Minibinder edits against an Amaricoccus NtrC family response regulator

The starting design is a 65-residue minibinder with three helices, modelled against a DNA-binding NtrC family response regulator from Amaricoccus. The target sequence may cover just one domain of that protein. All structures and outcomes here come from a prediction model, and no binding has been measured.

Target sequence: MKTSLTSLEDILLLEDDALISLDTEDMLLSLGAGRVHVAHSLDEAEGIIARQKLDAAVLDLVIGAARSEDLARRLVEQSMPVIFASGYGDVGAIAEGLEHVPTVRKPYSAQALEAALAAAFSGYKMN

Starting design: DEYRRYRRLFTKVALPGRALGKPFEMLEEFFEEQLERAPDEEDRRIIRRLYAQFRAIAEESAARQ

Modelled complex:
Amino acid sequence: MKTSLTSLEDILLLEDDALISLDTEDMLLSLGAGRVHVAHSLDEAEGIIARQKLDAAVLDLVIGAARSEDLARRLVEQSMPVIFASGYGDVGAIAEGLEHVPTVRKPYSAQALEAALAAAFSGYKMN
Amino acid sequence: DEYRRYRRLFTKVALPGRALGKPFEMLEEFFEEQLERAPDEEDRRIIRRLYAQFRAIAEESAARQ
Repeated sequence: MKTSLTSLEDILLLEDDALISLDTEDMLLSLGAGRVHVAHSLDEAEGIIARQKLDAAVLDLVIGAARSEDLARRLVEQSMPVIFASGYGDVGAIAEGLEHVPTVRKPYSAQALEAALAAAFSGYKMN
Repeated sequence: DEYRRYRRLFTKVALPGRALGKPFEMLEEFFEEQLERAPDEEDRRIIRRLYAQFRAIAEESAARQ
């Protein structure tokens, strides 16, 4: 089945690990992304969002000492497809109202990433 | 895009190297092999640039230990 990932011209990737971000960027480009905008912190992500129209976001659930749920909620409210990436030690439930956001567990494959993005695009709804 | 091609190759060495606790040795061996096989000086500049970047990443990872 052909995925609906052909509208992945500009993707935000929030990931603070340098090797994981490089690997994930390569995965996204292989899946057809036009450009991947990498942020290593929430502040960098905010800067990208302020100056760049984005088609989807892949967000580390925990980045440094912070969690990305507030950013995710804002993007979801703006009708953007979003997925979370979580590490093994990421404890705590996903924030209320974000239970529908697909999540991939690290380490993830390109196939798992693609499936999560497809779910985010297919399950996406305007309210 | 020769930069992205070489970067992908370095990433494919760096991730297993980190997992095996041998990031410096595996990066250096790969770097020397790529320099030897490079078709021209433009490729060698790219390879040297990427080695410096990946070595810095490996040093940062080791410092977190």

The binder lays helices 1 and 3 against a mostly helical stretch of the target. This site combines a nonpolar patch (A18, L19, L22 and L29) with acidic residues: D23, E25 and D26 on the helix, and D17 in the loop just before it.

Binder helix 1 supplies most of the contacts. Its R4 rests on target L29, while R7 lies against target L22 and forms salt bridges with E25 and D26. Binder R8 touches target D26, and binder T11 and K12 meet target D23, the lysine through a salt bridge. Further along, binder A14, L15 and R18 gather around target L19, with L15 also reaching D23 and R18 pairing with D17. From helix 3, binder F54 covers target L19 and L22, and binder I57 sits against target A18 and L19.

Every edit is to the binder. Each mutant is built from and compared with the parent sequence, meaning the best design up to that point.

Mutant 1. For R4L with R18F, the model expects binding to fall. In the parent sequence, binder R4 leans on target L29, and binder R18 both touches target L19 and pairs with D17. Leucine and phenylalanine might seem good partners for those target leucines, but the mutant has no reliable placement on the target. Two positive charges are removed beside an acidic surface, and phenylalanine cannot make the salt bridge. That may explain the decline, though the pair does not show which edit is responsible.

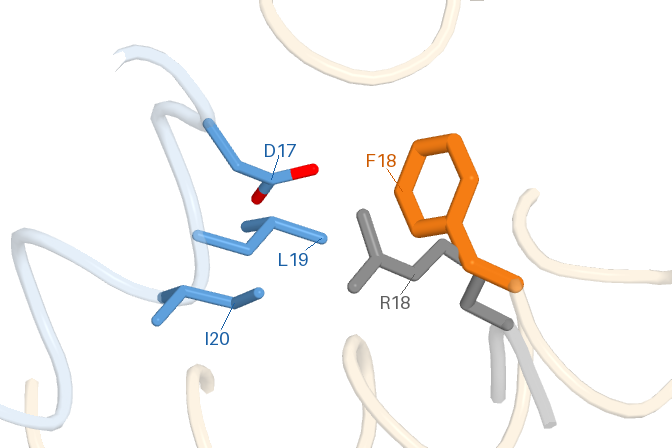
Binder R18F near target D17, L19 and I20, with the old side chain in gray, the new one in orange and target residues in blue. These views use one predicted model apiece and draw its polar contacts as dashes; the discussion ignores those that don't recur across predictions.

Mutant 2. Let's talk about R7Y. It is predicted to hurt binding to the target. Binder R7 does two jobs on helix 1: its hydrocarbon stem lies on target L22, and its charged tip reaches E25 and D26. Tyrosine could offer a surface to the leucine, but it has no positive charge for the acids. The model cannot settle on a pose for the mutant, and the loss of those salt bridges is a likely cause.

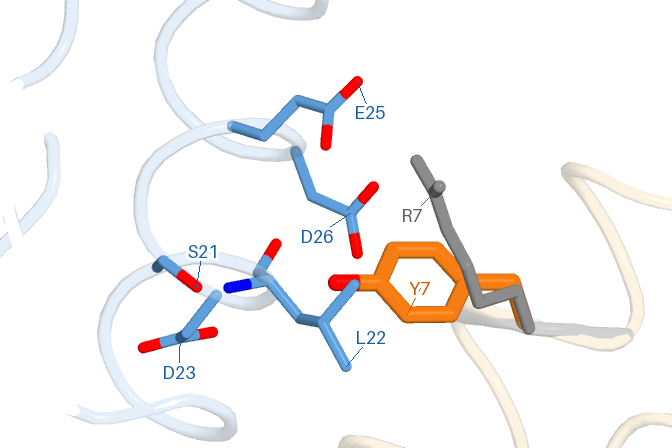
Binder R7Y, overlaid on the parent's pose, with target L22, D23, E25 and D26.

Mutant 3. For the A14G and F54L variant, the predicted strength of binding shrinks. Binder A14 and F54 approach target L19 from different helices, and F54 also covers target L22. Glycine removes a methyl group and tends to loosen a helix, while leucine offers less surface than an aromatic ring. Either could thin the packing around target L19. The mutant's position is too uncertain to read new contacts from.

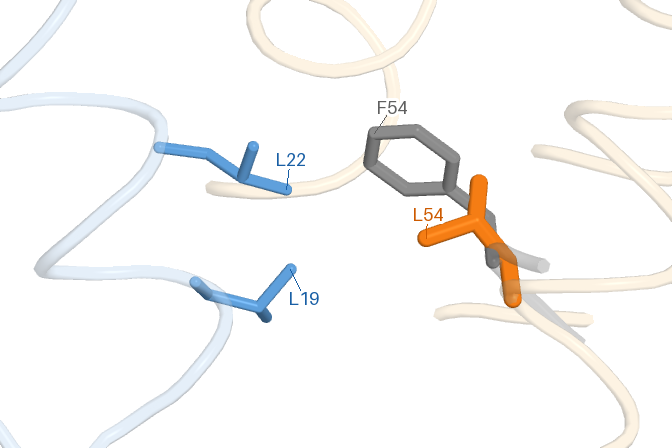
Binder F54L, superimposed on the parent's pose, beside target L19 and L22.

Mutant 4. For R4Y with I57L, the model expects binding to fall sharply. The first edit replaces the flexible, charged side chain on target L29 with a neutral ring. The second keeps the size of the helix 3 residue on target A18 and L19 but moves its branch point, which can matter in a snug fit. No dependable complex emerges, and the effects of the two edits cannot be separated.

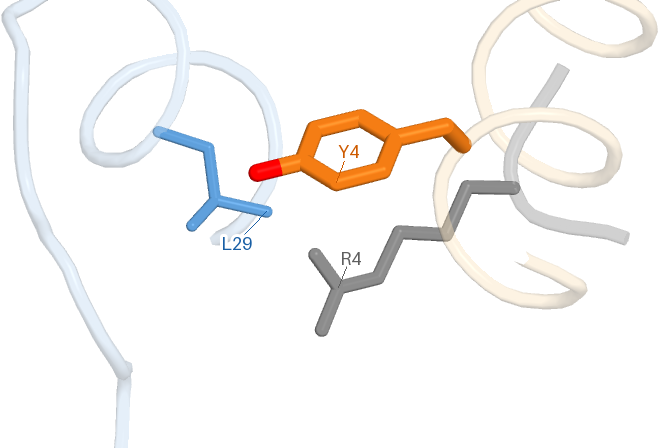
Binder R4Y, placed on the parent's pose, next to target L29.

Mutant 5. Let's talk about K12R with R18M. The pair is predicted to hurt binding badly. Both binder positions make salt bridges in the parent sequence, K12 with target D23 and R18 with target D17. Arginine at 12 keeps the charge in a larger group, while methionine at 18 could still touch target L19 but cannot pair with an acid. The model loses confidence in the docking. As in mutant 1, losing the bridge to D17 is a plausible cause, but neither mutant changes R18 alone.

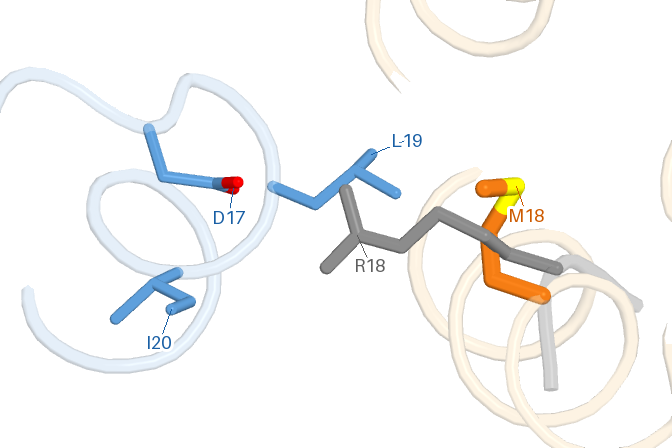
Binder R18M with target D17, L19 and I20.

Mutant 6. For the R4K variant, the predicted strength of binding shrinks greatly. This single edit keeps both a positive charge and a long side chain at the position facing target L29, yet the binder no longer finds a well-defined pose. Charge alone therefore seems insufficient here. Arginine's extra reach and flat guanidinium group may suit the leucine better than lysine's compact tip, although one packing contact is a thin explanation for so large a drop.

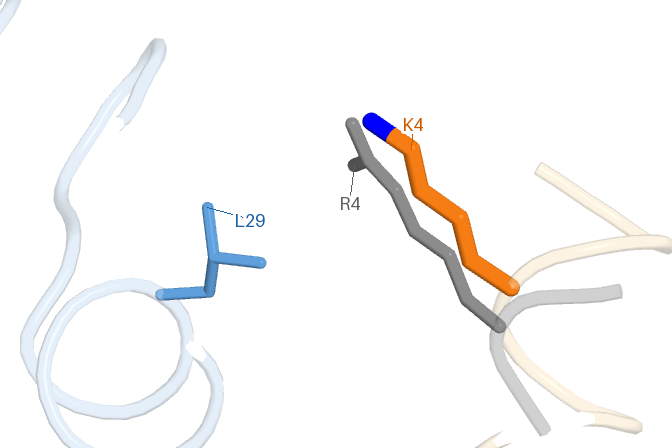
Binder R4K, mapped onto the parent's pose, beside target L29.

Mutant 7. For R4N with R7H, the model expects binding to fall steeply. These arginines sit on successive turns of binder helix 1 and together span target L22, E25, D26 and L29. Asparagine is short and neutral, and histidine is shorter than arginine and mostly uncharged at neutral pH. The pair probably gives up both reach and attraction to the acids, and the resulting pose is unreliable. This agrees with the single edits at both positions.

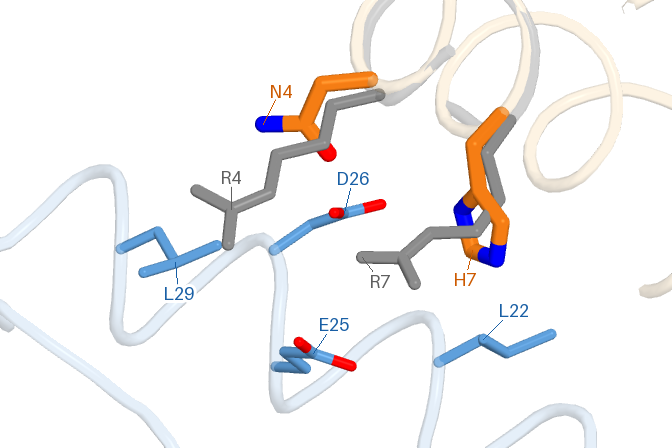
Binder R4N and R7H, overlaid on the parent's pose, with target L22, E25, D26 and L29.

Mutant 8. Let's talk about F54H. It is predicted to do serious harm to binding. Histidine keeps a flat ring on binder helix 3, but it is smaller and more polar than the phenylalanine covering target L19 and L22. Leucine side chains offer no hydrogen-bond partners for its nitrogens, and the model finds no convincing placement. Since this edit stands alone, it suggests that the position needs a sizeable nonpolar face. The starting design is still the parent sequence.

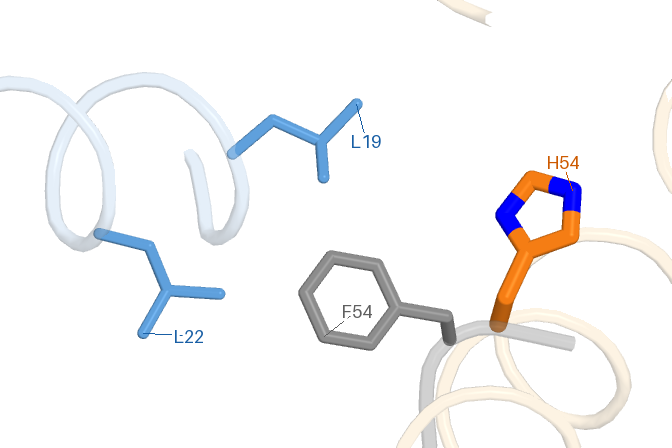
Binder F54H, superimposed on the parent's pose, against target L19 and L22.

Mutant 9. For the A62L variant, the predicted strength of binding grows substantially. Position 62 lies near the end of binder helix 3, and neither alanine nor leucine makes a lasting contact with the target, so the contacts do not explain the gain. The larger side chain might improve packing within the binder and steady the helix carrying F54 and I57, but that is conjecture. A62L enters the parent sequence.

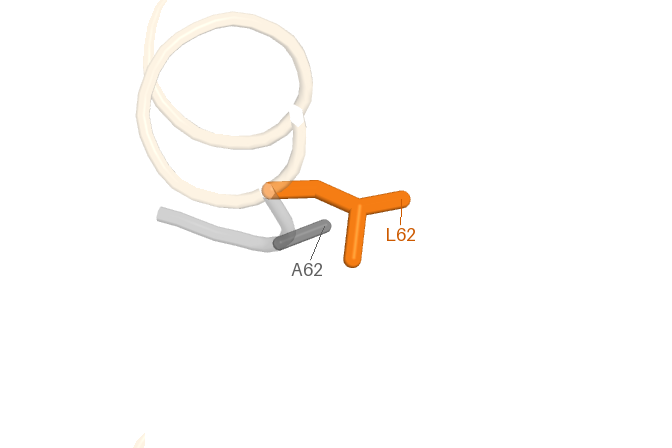
Binder A62L, with no target residue near enough to draw.

Mutant 10. For E42R, the model expects binding to hold at about the same level. The edit reverses a charge early in binder helix 3, where neither side chain engages the target. Although the site is acidic, extra positive charge this far from it appears to bring little. The parent sequence keeps E42.

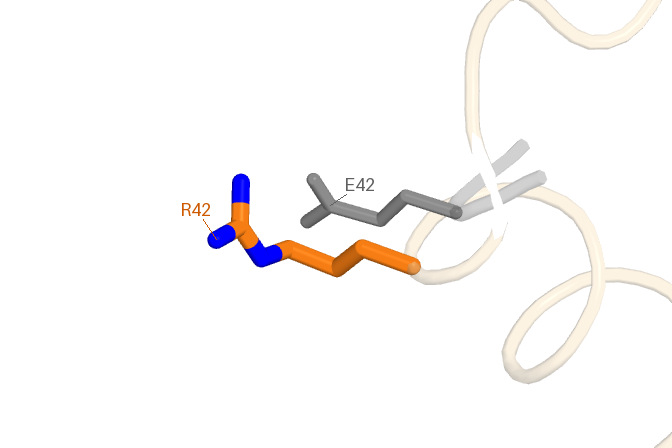
Binder E42R, with no target residue in range.

Mutant 11. Let's talk about L15S with F54Y. Together they are predicted to hurt binding severely. Binder L15 lies across target L19 and D23, and serine would leave much of that space empty. Tyrosine preserves the ring at binder position 54 but adds a hydroxyl near target L19 and L22. Both edits make the surroundings of target L19 more polar, which may be why no trustworthy pose remains. Either could account for the loss.

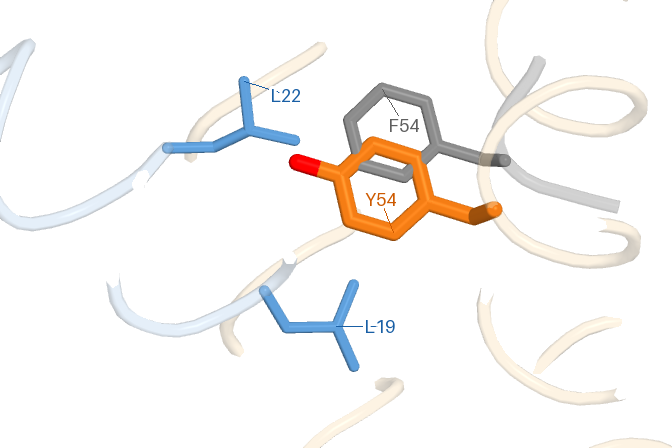
Binder F54Y beside target L19 and L22.

Mutant 12. For the L9E and R37N variant, the predicted strength of binding persists, roughly unchanged. Binder position 9 is on helix 1 but outside the contact surface, and position 37 is on helix 2. Neither has a stable target contact before or after, which may be why the shift toward negative charge is tolerated. This pair is not carried forward.

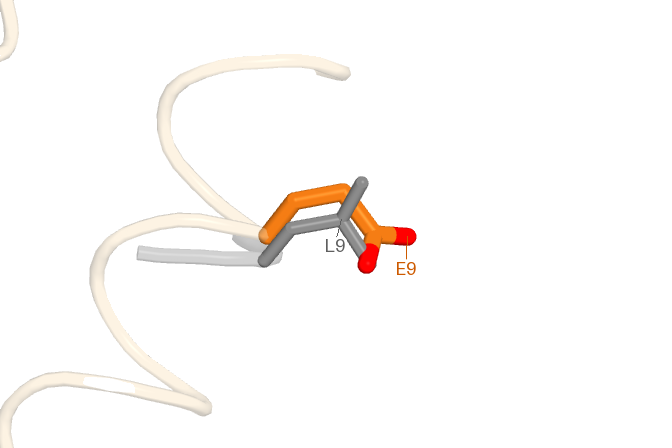
Binder L9E, with no target residue close enough to show.

Mutant 13. For L20E with S61E, the model expects binding to rise. Binder position 20, on helix 1, makes no persistent target contact as leucine or glutamate. At position 61, on helix 3, serine has none either, but the new glutamate comes close to target D17. Like charges should repel, so this contact does not explain the improvement. Glutamate favors a helix more than serine does, and replacing the leucine may benefit the binder's own surface, but neither idea is tested separately. Both edits join the parent sequence.

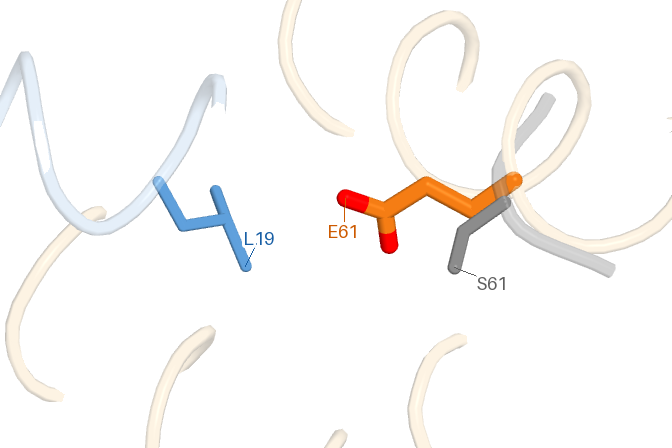
Binder S61E near target L19.

Mutant 14. Let's talk about R4A with E61M. This combination is predicted to hurt binding greatly. Methionine removes the binder's negative charge near target D17, which looks helpful in principle, while alanine strips away most of the side chain resting on target L29. The mutant cannot be placed with any certainty. The earlier result for R4K makes R4A a reasonable suspect, but the effect of E61M remains unknown. The parent sequence retains R4 and E61.

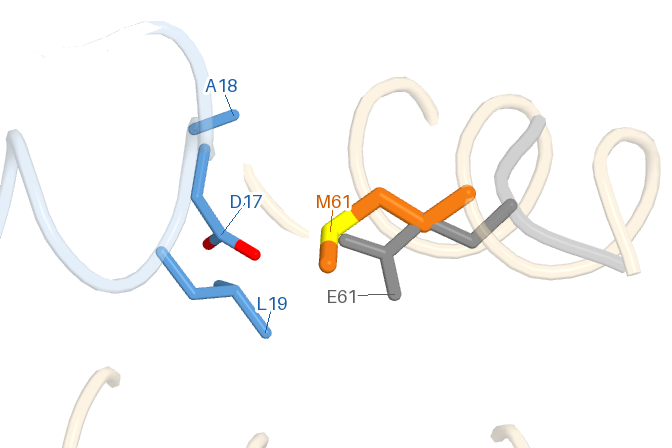
Binder E61M with target D17, A18 and L19.

Mutant 15. For the E42R variant, now built on the parent carrying L20E, S61E and A62L, the predicted strength of binding stays about the same. Binder position 42 again has no regular contact with the target in either form. Even in this more acidic binder, the distant charge reversal seems to matter little, and it is not kept.

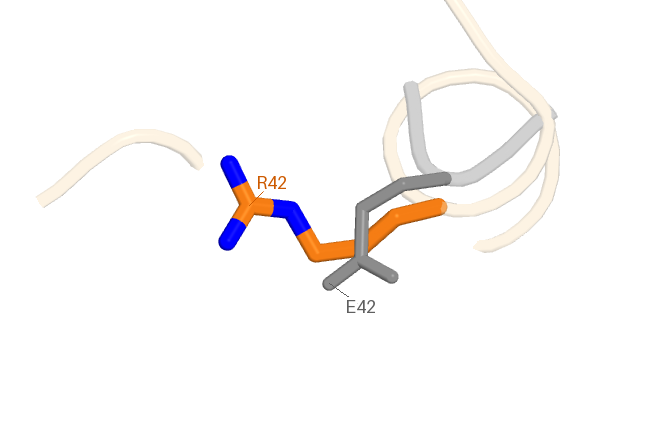
Binder E42R on the updated parent sequence, with no target residue nearby to draw.

Mutant 16. For P16E with R37N, the model expects binding to rise. Neither binder position holds a contact with the target before or after. Elsewhere, the salt bridge to target D26 passes from binder R7 to R8. Proline lacks a backbone amide hydrogen and disrupts helices, so replacing it between L15 and R18 could let helix 1 settle differently. R37N also appears in mutant 12 without a net gain, which hints at P16E, but the different partner edit and parent prevent a firm assignment. Both edits are kept.

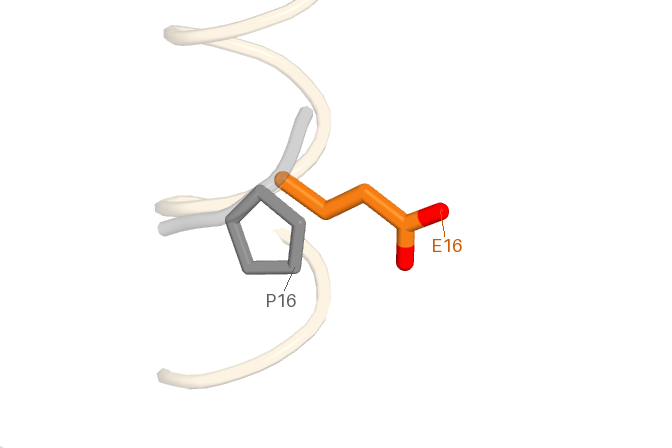
Binder P16E, with no target residue within drawing distance.

Mutant 16 is the best design overall, carrying P16E, L20E, R37N, S61E and A62L. Its predicted binding is far better than that of the starting design, and the model is confident in its interface.

Final design: DEYRRYRRLFTKVALEGRAEGKPFEMLEEFFEEQLENAPDEEDRRIIRRLYAQFRAIAEEELARQ

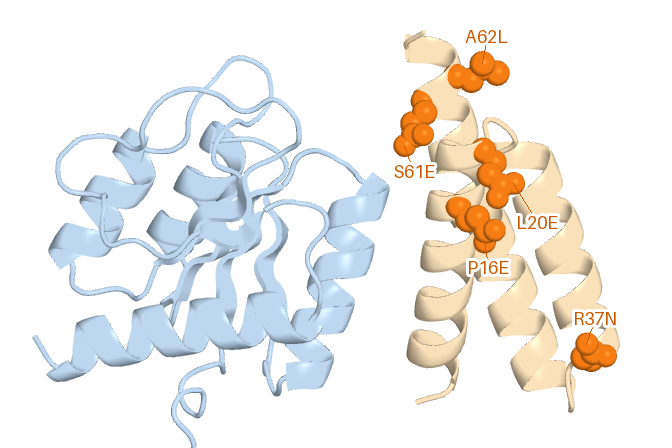
The whole final complex, with the target in pale blue, the binder in pale orange and side chains that differ from the start as orange spheres.

The predictions favor a binder that covers the target's nonpolar patch and meets the surrounding acids with long, positive side chains. Binder A14, L15, F54 and I57 enclose target L19, with F54 extending to L22 and I57 to A18, while binder T11 lies against target L22 and D23. At position 54, the model prefers the large, nonpolar ring of phenylalanine. Positions 14, 15 and 57 change only in paired edits, so the case for keeping their small or branched nonpolar side chains is less direct.

Around that core, the favored design uses arginine: binder R4 on target L29, R7 on L22 and E25, R8 on D26, and R18 on D17 and L19. Single edits support this at positions 4 and 7, paired edits at 18, and only the modelled contacts at 8. Binder K12 remains, but its initial salt bridge to target D23 is absent from the final interface.

The predictions argue against replacing these arginines, even with lysine at position 4, and against shrinking the side chains around target L19 or making them more polar. Added positive charge at distant position 42 offers no clear benefit. The predicted gains all come from positions outside the original contact surface, so the model favors preserving that surface while varying the helices that support it.